User: The target is an ABM domain-containing protein from Dendrothele bispora, possibly one domain of it, and the binder is a 73-residue minibinder.

Target: MNLFLTCEFHDQSSSTPSGKLLIVAILGINPGHEDKIHEILKIAKEDANSDKEPKTLTYRTGRSISPTGQPQSEFVVIEEYADAKVGLMEHAAGRGSVALLKAREEGAFSSFNLNFYDEF

Starting design: SDEDLEVEVKLVVYFSDDGVRLDLNVEDDDGNSLSETFEAEYTEENNNPLQLLYELAQKAAIAVYEFIEEIEQ

Here is the predicted structure of the unmutated complex.
């Protein structure tokens, strides 16, 4: 199956000064959902680093660790888009992002924080 | 059911002082189509147009995936 996406934007007031976009997503995971979210983020990362998302420049995932190095229930996603609107929208429409929304509706997250930055 | 199915997705985004609107138009190569509008208004808790765009894009993507599931039956 082949998907062809085109995007058109009206009104340019919603942009970053650089034109790029940095996002830090900090995701608190409810007990029992960690493996599912890990697999969803693995898929999102594979797509983000593929030719499917040429405007996604950085997509890195991390898991919190305890003082003794044990995996904990918080994930971080570090994202960079070459185009603050088109790149973001193309990524947000991807299968990984959709799966995260569905998992959120199922109660997988104790917190779901997206933080938006302009690179300087 | 054709693994070479082609689906064209067009997204048109409108930014305004009140929020964000996303118009979705989907067509396949067999004449099936979907047209849908998604809107979100700014609130005190969510006044970032990029976050509204992100949320609307997720909803539009769900609609596209549901459309694909329907036509593959």
């Amino acid at each position: 199956m082949n998907l062809f996406l085109t995007c058109e934007f009206h009104d340019q007031s919603s942009s970053t000064p650089s034109g790029k976009l940095l996002i830090v997503a900090i995701l608190g995971i409810n007990p029992g959902h960690e493996d599912k979210i890990h697999e969803i983020l693995k898929i999102a990362k594979e797509d983000a680093n593929s030719d499917k998302e040429p405007k996604t420049l950085t997509y890195r995932t991390g898991r919190s660790i305890s003082p003794t190095g044990q995996p904990q229930s918080e994930f971080v996603v570090i994202e960079e888009y070459a185009d603050a609107k088109v790149g973001l929208m193309e990524h947000a429409a991807g299968r990984g992002s959709v799966a995260l929304l569905k998992a959120r509706e199922e109660g997988a997250f104790s917190s779901f924080n997206l933080n938006f930055y302009d690179e300087f | 059911s054709d693994e070479d199915l082609e689906v064209e997705v067009k997204l048109v985004v409108y930014f305004s002082d009140d929020g964000v609107r996303l118009d979705l138009n989907v067509e396949d190569d067999d004449g099936n189509s979907l047209s849908e509008t998604f809107e979100a208004e700014y609130t005190e808790e969510n006044n970032n147009p990029l976050q509204l765009l992100y949320e609307l894009a997720q909803k539009a993507a769900i609609a596209v995936y549901e459309f694909i599931e329907e036509i593959e039956q």

How does the starting design sit?

Advisor: Its first strand pairs with a target strand, with backbone hydrogen bonds running from the target's Met1 to His10. Its helix lies against the target's helical surface, where binder Leu53, Tyr54, Gln58 and Tyr65 meet a stretch from Lys85 to Leu101. These structures are computed rather than measured, as is every verdict on whether a mutation strengthens binding, weakens it or leaves it alone.

User: Taking that design as the current lead, what do p.Val13Arg and p.Gln58Asn do together?

Advisor: The mutant ranks far lower, and no reliable pose emerges. Val13 rests against the target's Phe9 and Met89, while Gln58 hydrogen-bonds to its Ser97. A long, charged arginine may not fit that hydrophobic spot, and asparagine may fall short of the serine, but either could be responsible.

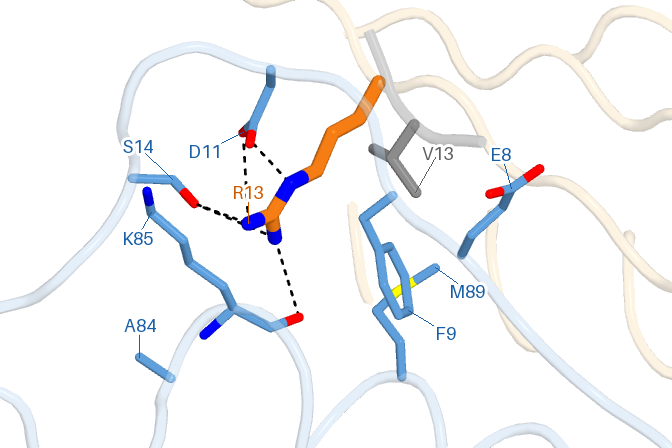
Position 13 in p.Val13Arg near the target's Phe9 and Met89, with the old side chain gray, the new one orange and target residues blue. In every panel, a dashed line is a polar contact in that particular model; the description keeps to bonds found in a majority of the models.

User: What about p.Ile62Val?

Advisor: Predicted binding is essentially unchanged. This helix position trades the target's Leu101 for Val98, so one hydrophobic contact seems to substitute for another.

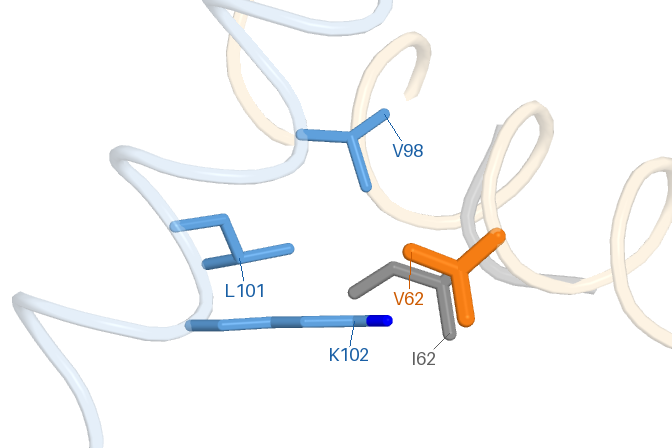
A close-up of p.Ile62Val with the target's Val98, Leu101 and Lys102.

User: And p.Glu3Asp?

Advisor: It ranks about level with the current lead. The binder's opening loop loses a backbone hydrogen bond to the target's Met1 and now only grazes it, suggesting that this bond matters little.

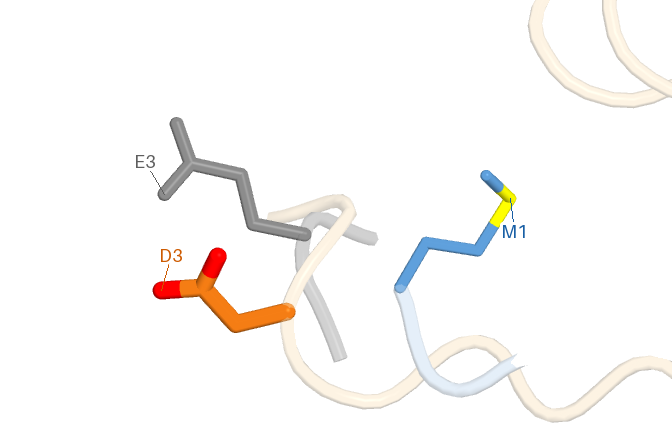
The site of p.Glu3Asp beside the target's Met1, with the old binder laid onto the new pose.

User: How does p.Tyr14His fare?

Advisor: The ranking holds steady. On the binder's pairing strand, histidine lies against the target's His10 as tyrosine does, so a smaller ring appears sufficient.

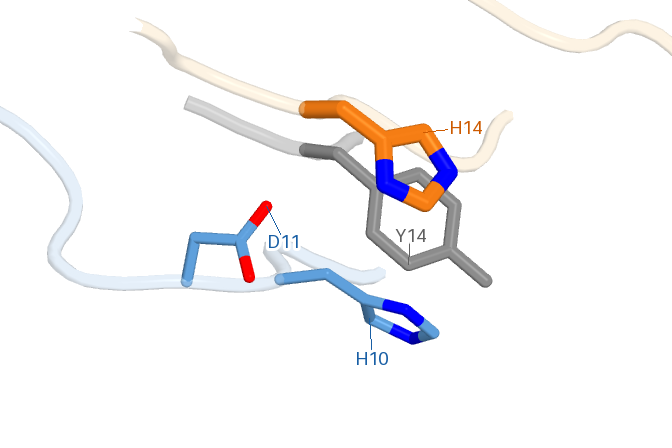
The mutation p.Tyr14His beside the target's His10 and Asp11.

User: And p.Tyr14Met with p.Pro49His?

Advisor: Again, predicted binding hardly moves. Methionine keeps the contact with the target's His10, and helix position 49 only brushes its Ser14 either way. Binder Phe15 loses its backbone bond to His10 without evident cost.

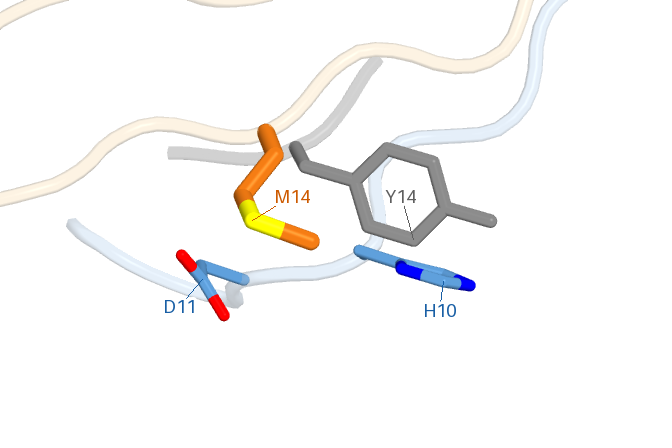
A view of p.Tyr14Met with the target's His10 and Asp11.

User: What happens with p.Leu11Val and p.Gln51Glu?

Advisor: The pair is predicted to boost binding and becomes the current lead. Val11 keeps the backbone bonds to the target's Thr6 and Glu8 and the contact with Met89, but leaves the target's Leu5. On the helix, Glu51 touches the target's Leu114 as well as Phe116. Valine's preference for strands could help, as could the broader helix contact, but neither mutation is tested alone.

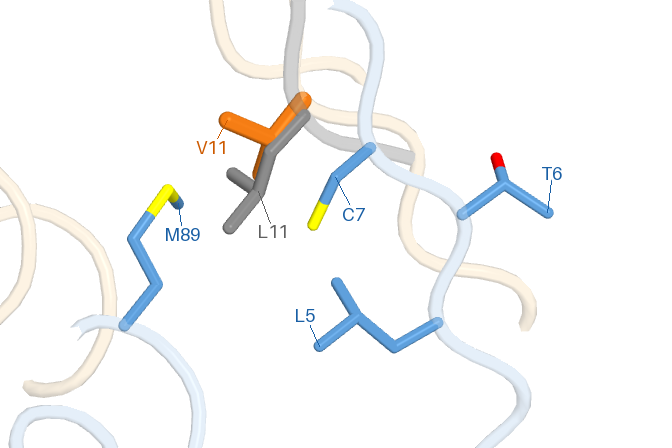
The site of p.Leu11Val among the target's Leu5, Thr6, Cys7 and Met89.

User: On that background, what about p.Leu5Trp with p.Phe15Gln?

Advisor: This mutant ranks about the same. Trp5 preserves the loop's contacts with the target's Met1 and Asn2. At the strand's far end, Gln15 gives up the target's Phe9 and Lys85 and the backbone bond to His10, but hydrogen-bonds to Ser14, which may compensate.

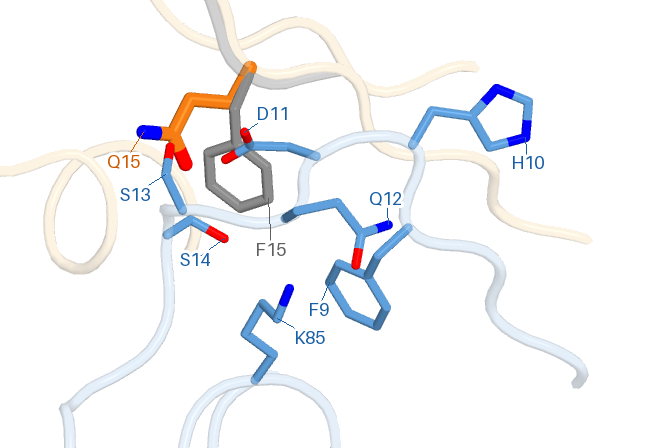
A close-up of p.Phe15Gln with the target's Phe9, His10, Ser14 and Lys85.

User: How about p.Pro49Leu with p.Tyr54Trp?

Advisor: They are predicted to diminish binding. Leu49 loses proline's contact with the target's Ser14. Trp54 keeps the target's Leu88, Ala92 and Leu114 and adds His91, but both it and binder Gln58 lose a hydrogen bond to Ser97. The larger ring may disturb its neighbours, though losing proline at the helix's start could also matter.

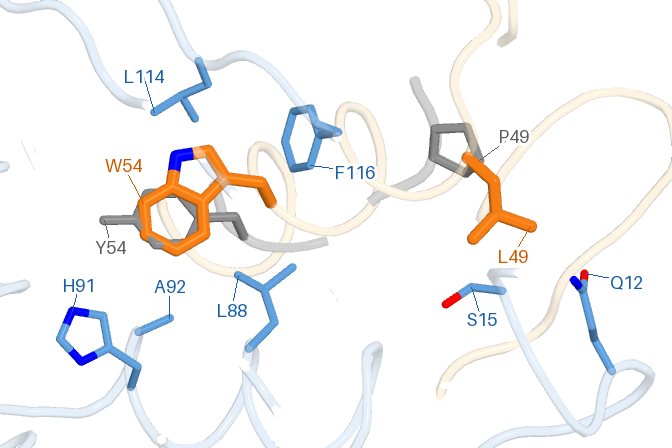
The mutations p.Tyr54Trp and p.Pro49Leu with the target's Gln12, Ser15, Leu88, His91, Ala92 and Leu114.

User: And p.Phe15Arg with p.Tyr65Asp?

Advisor: The mutant ranks lower. Arg15 shifts from the target's Phe9, His10, Ser14 and Lys85 to Asp11 and Ser13. Late in the helix, Tyr65 lies against the target's Arg95 and Val98 and hydrogen-bonds to the Ala93 backbone, whereas the short aspartate scarcely reaches Val98. Since position 15 tolerates glutamine, losing tyrosine is the likelier cause, though arginine may contribute.

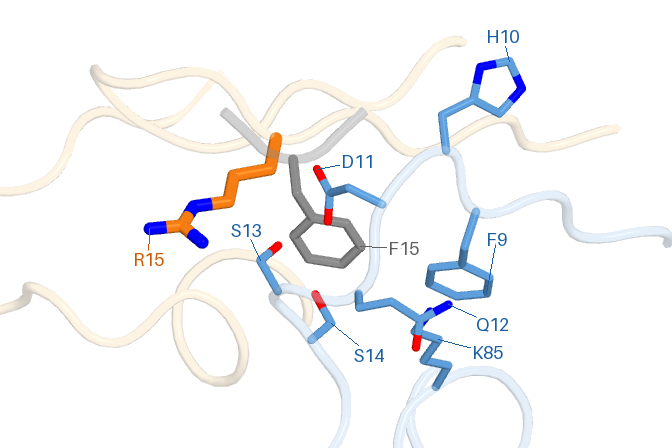
A view of p.Phe15Arg with the target's Phe9, Asp11, Ser13 and Lys85.

User: What do p.Tyr14Asn and p.Phe15Asn do?

Advisor: They leave predicted binding much as it is. Asn14 adds a hydrogen bond to the target's His10, and Asn15 exchanges phenylalanine's packing for hydrogen bonds to Ser13 and Ser14. Binder Lys10 also gains a salt bridge to the target's Glu8. Polar contacts seem to serve about as well as aromatic ones here.

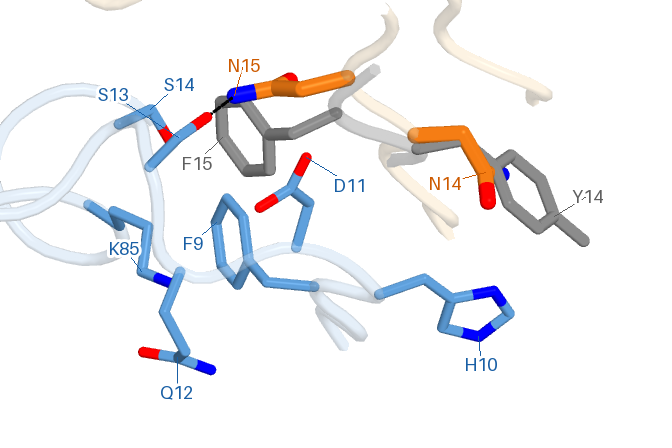
The mutations p.Phe15Asn and p.Tyr14Asn near the target's His10, Asp11, Ser13 and Ser14.

User: What about p.Tyr54Leu?

Advisor: There is no real change in rank. Leucine retains the target's Leu88 and Ala92 but loses Leu114 and the hydrogen bond to Ser97. That bond looks dispensable, so its loss from position 54 is unlikely to explain the Trp54 mutant's result.

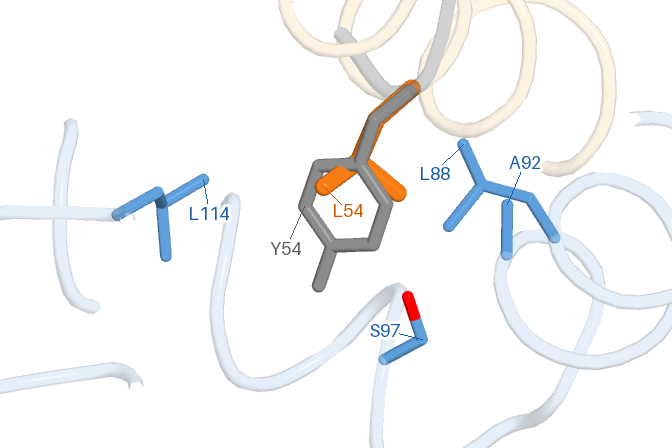
The site of p.Tyr54Leu among the target's Leu88, Ala92, Ser97 and Leu114.

User: And p.Asp2Val with p.Glu6Ser?

Advisor: The mutant ranks alongside the current lead. Val2 loses a backbone bond to the target's Met1, and Ser6 only skims the target's Phe4, against which glutamate packs. These peripheral contacts appear to contribute little.

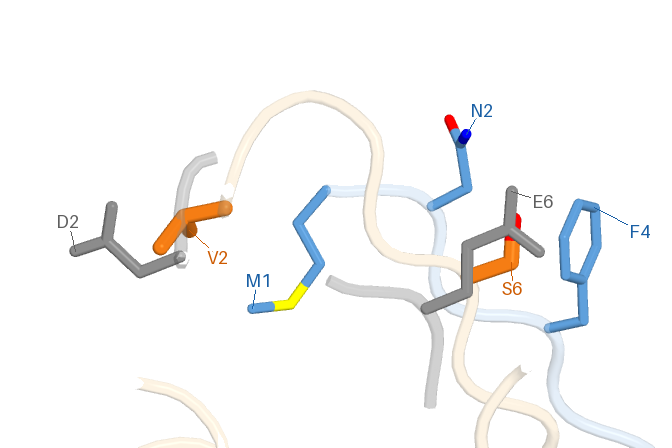
The mutations p.Glu6Ser and p.Asp2Val beside the target's Met1, Asn2 and Phe4.

User: How does p.Glu3Asp fare alongside p.Val13Ala?

Advisor: Binding is predicted to stay similar. Asp3 keeps its backbone bond to the target's Met1 this time. Ala13 preserves strand pairing and touches the target's Phe9, but loses Met89, which binder Leu22 now contacts. A smaller side chain is thus tolerated at position 13.

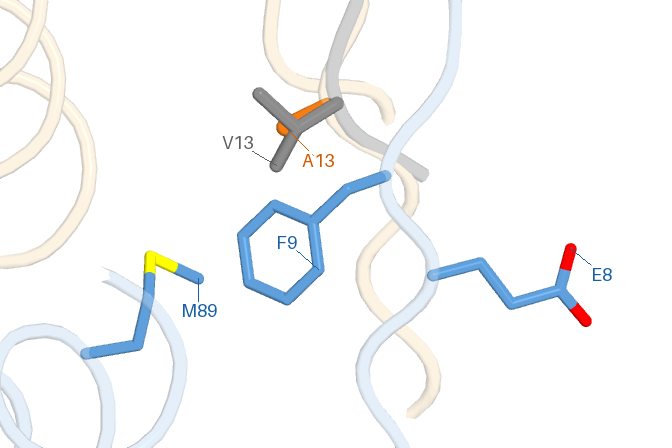
A close-up of p.Val13Ala with the target's Glu8, Phe9 and Met89.

User: What about p.Leu5Tyr with p.Leu53Trp?

Advisor: This combination ranks lower. Tyr5 keeps leucine's contacts. Trp53 leaves the target's Lys85, keeps Met89, reaches Phe9 and hydrogen-bonds to the Ala84 backbone. Meanwhile, binder Val11 loses the target's Met89 and binder Val7 loses Leu3. Because position 5 accepts a large ring in another mutant, crowding by Trp53 is a plausible cause.

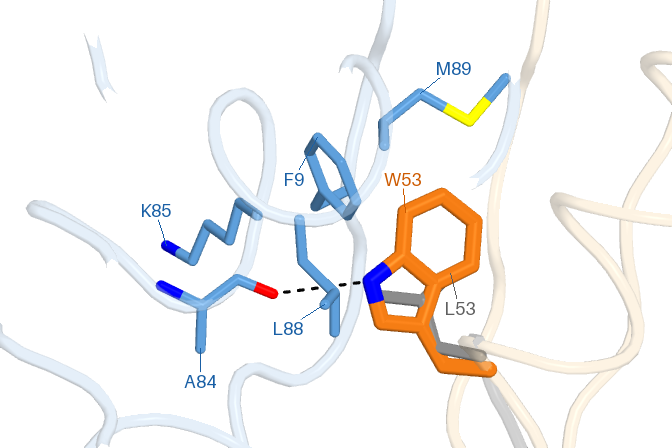
A view of p.Leu53Trp with the target's Phe9, Ala84, Lys85, Leu88 and Met89.

User: And p.Glu51Ile with p.Ala57Gln?

Advisor: Together they are predicted to diminish binding. Ile51 keeps the target's Phe116 but loses Leu114. Gln57 extends beyond the target's Met89 to Leu88 and Ala92, while binder Leu50 loses the target's Leu21 and binder Leu53 loses Met89. A larger polar group on this hydrophobic face may displace the helix, although the two effects cannot be separated.

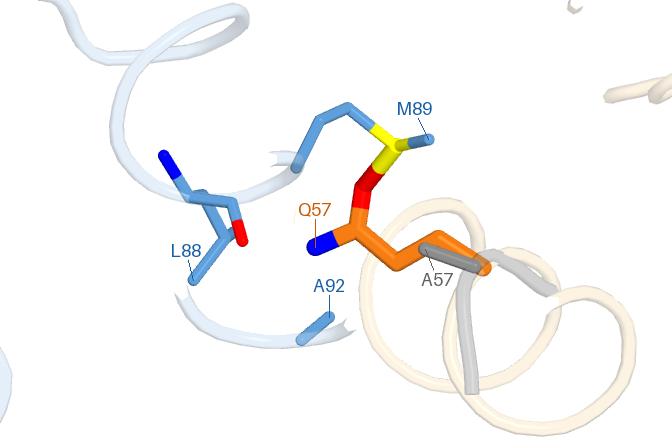
The site of p.Ala57Gln against the target's Leu88, Met89 and Ala92.

User: What does p.Ala61Met do?

Advisor: It ranks higher and is carried forward as the current lead. This helix position touches the target's Ala93 before and after. Elsewhere, binder Val9 replaces Val7 against the target's Leu3, and binder Gln58 loses Ala92. Flexible, nonpolar methionine may fill space that alanine leaves empty, but the contacts do not clearly explain the gain.

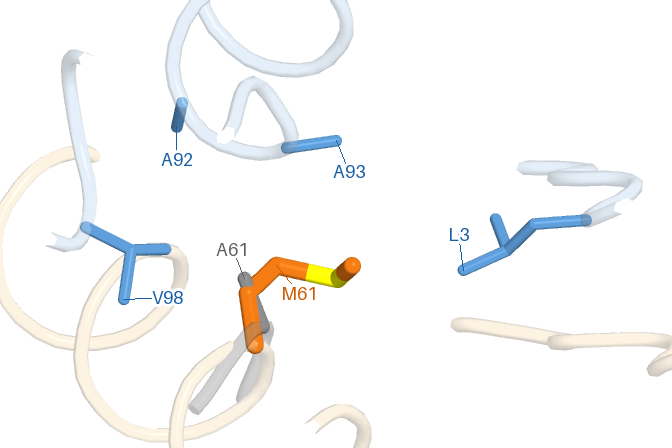
The mutation p.Ala61Met with the target's Leu3, Ala92, Ala93 and Val98.

User: What about adding p.Lys10His and p.Leu53Phe?

Advisor: They are predicted to boost binding, and the mutant becomes the current lead. Binder position 10 hardly meets the target's Thr6 either way. Leu53 touches only the target's Met89 in this background, whereas Phe53 also reaches Phe9, Lys85 and Leu88. Binder Val11, Gln58 and Met61 gain the target's Cys7, Ala92 and Met89, respectively. Phenylalanine may fill a pocket that tryptophan overfills, though His10 could share the credit.

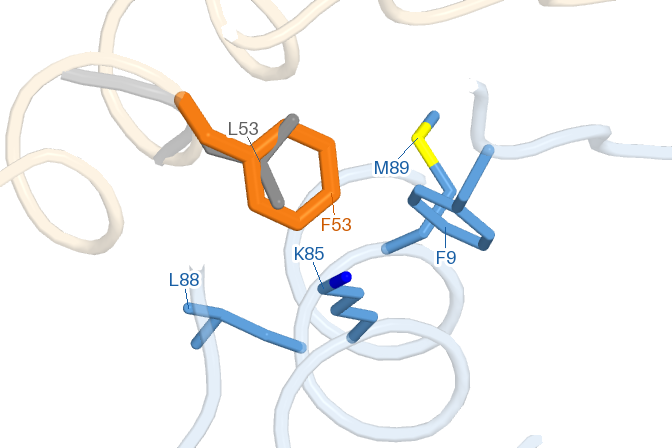
A close-up of p.Leu53Phe with the target's Phe9, Lys85, Leu88 and Met89.

User: Which design is best overall?

Advisor: That last mutant, which carries p.Lys10His, p.Leu11Val, p.Gln51Glu, p.Leu53Phe and p.Ala61Met. It ranks far higher than the starting design, and its interface is confidently predicted.

Final design: SDEDLEVEVHVVVYFSDDGVRLDLNVEDDDGNSLSETFEAEYTEENNNPLELFYELAQKAMIAVYEFIEEIEQ

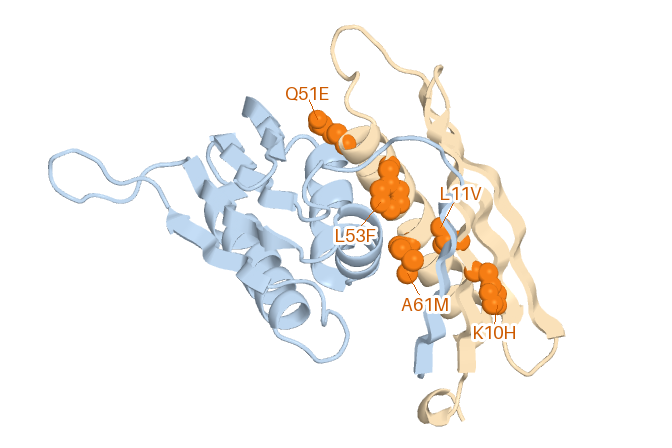
The whole final complex, with the target pale blue, the binder pale orange and side chains that differ from the start as orange spheres.

User: So what does this target want from a binder?

Advisor: The predictions favor a paired strand beside a closely fitted helix. Binder positions 7, 9, 11 and 13 carry backbone bonds along the target's Asn2 to His10, and small hydrophobic side chains suit them: valine throughout, with alanine tolerated at 13.

On the helix, they favor methionine at 61 near the target's Ala93, the one improvement isolated on its own. Phenylalanine at 53, between the target's Phe9 and Met89, and glutamate at 51, against Leu114 and Phe116, each belong to a favored pair. Position 54 accepts tyrosine or leucine over the target's Leu88 and Ala92. Alanine at 57, glutamine at 58 for the target's Ser97, and tyrosine at 65 for its Ala93 to Val98 stretch look worth keeping. The binder's opening loop and positions 14 and 15 allow more variety.

The changes to avoid are arginine at 13, tryptophan at 53 or 54, glutamine at 57, and shorter polar side chains at 58 or 65. Each appears only in a lower-ranking double mutant, so these cautions remain inferences from the predictions.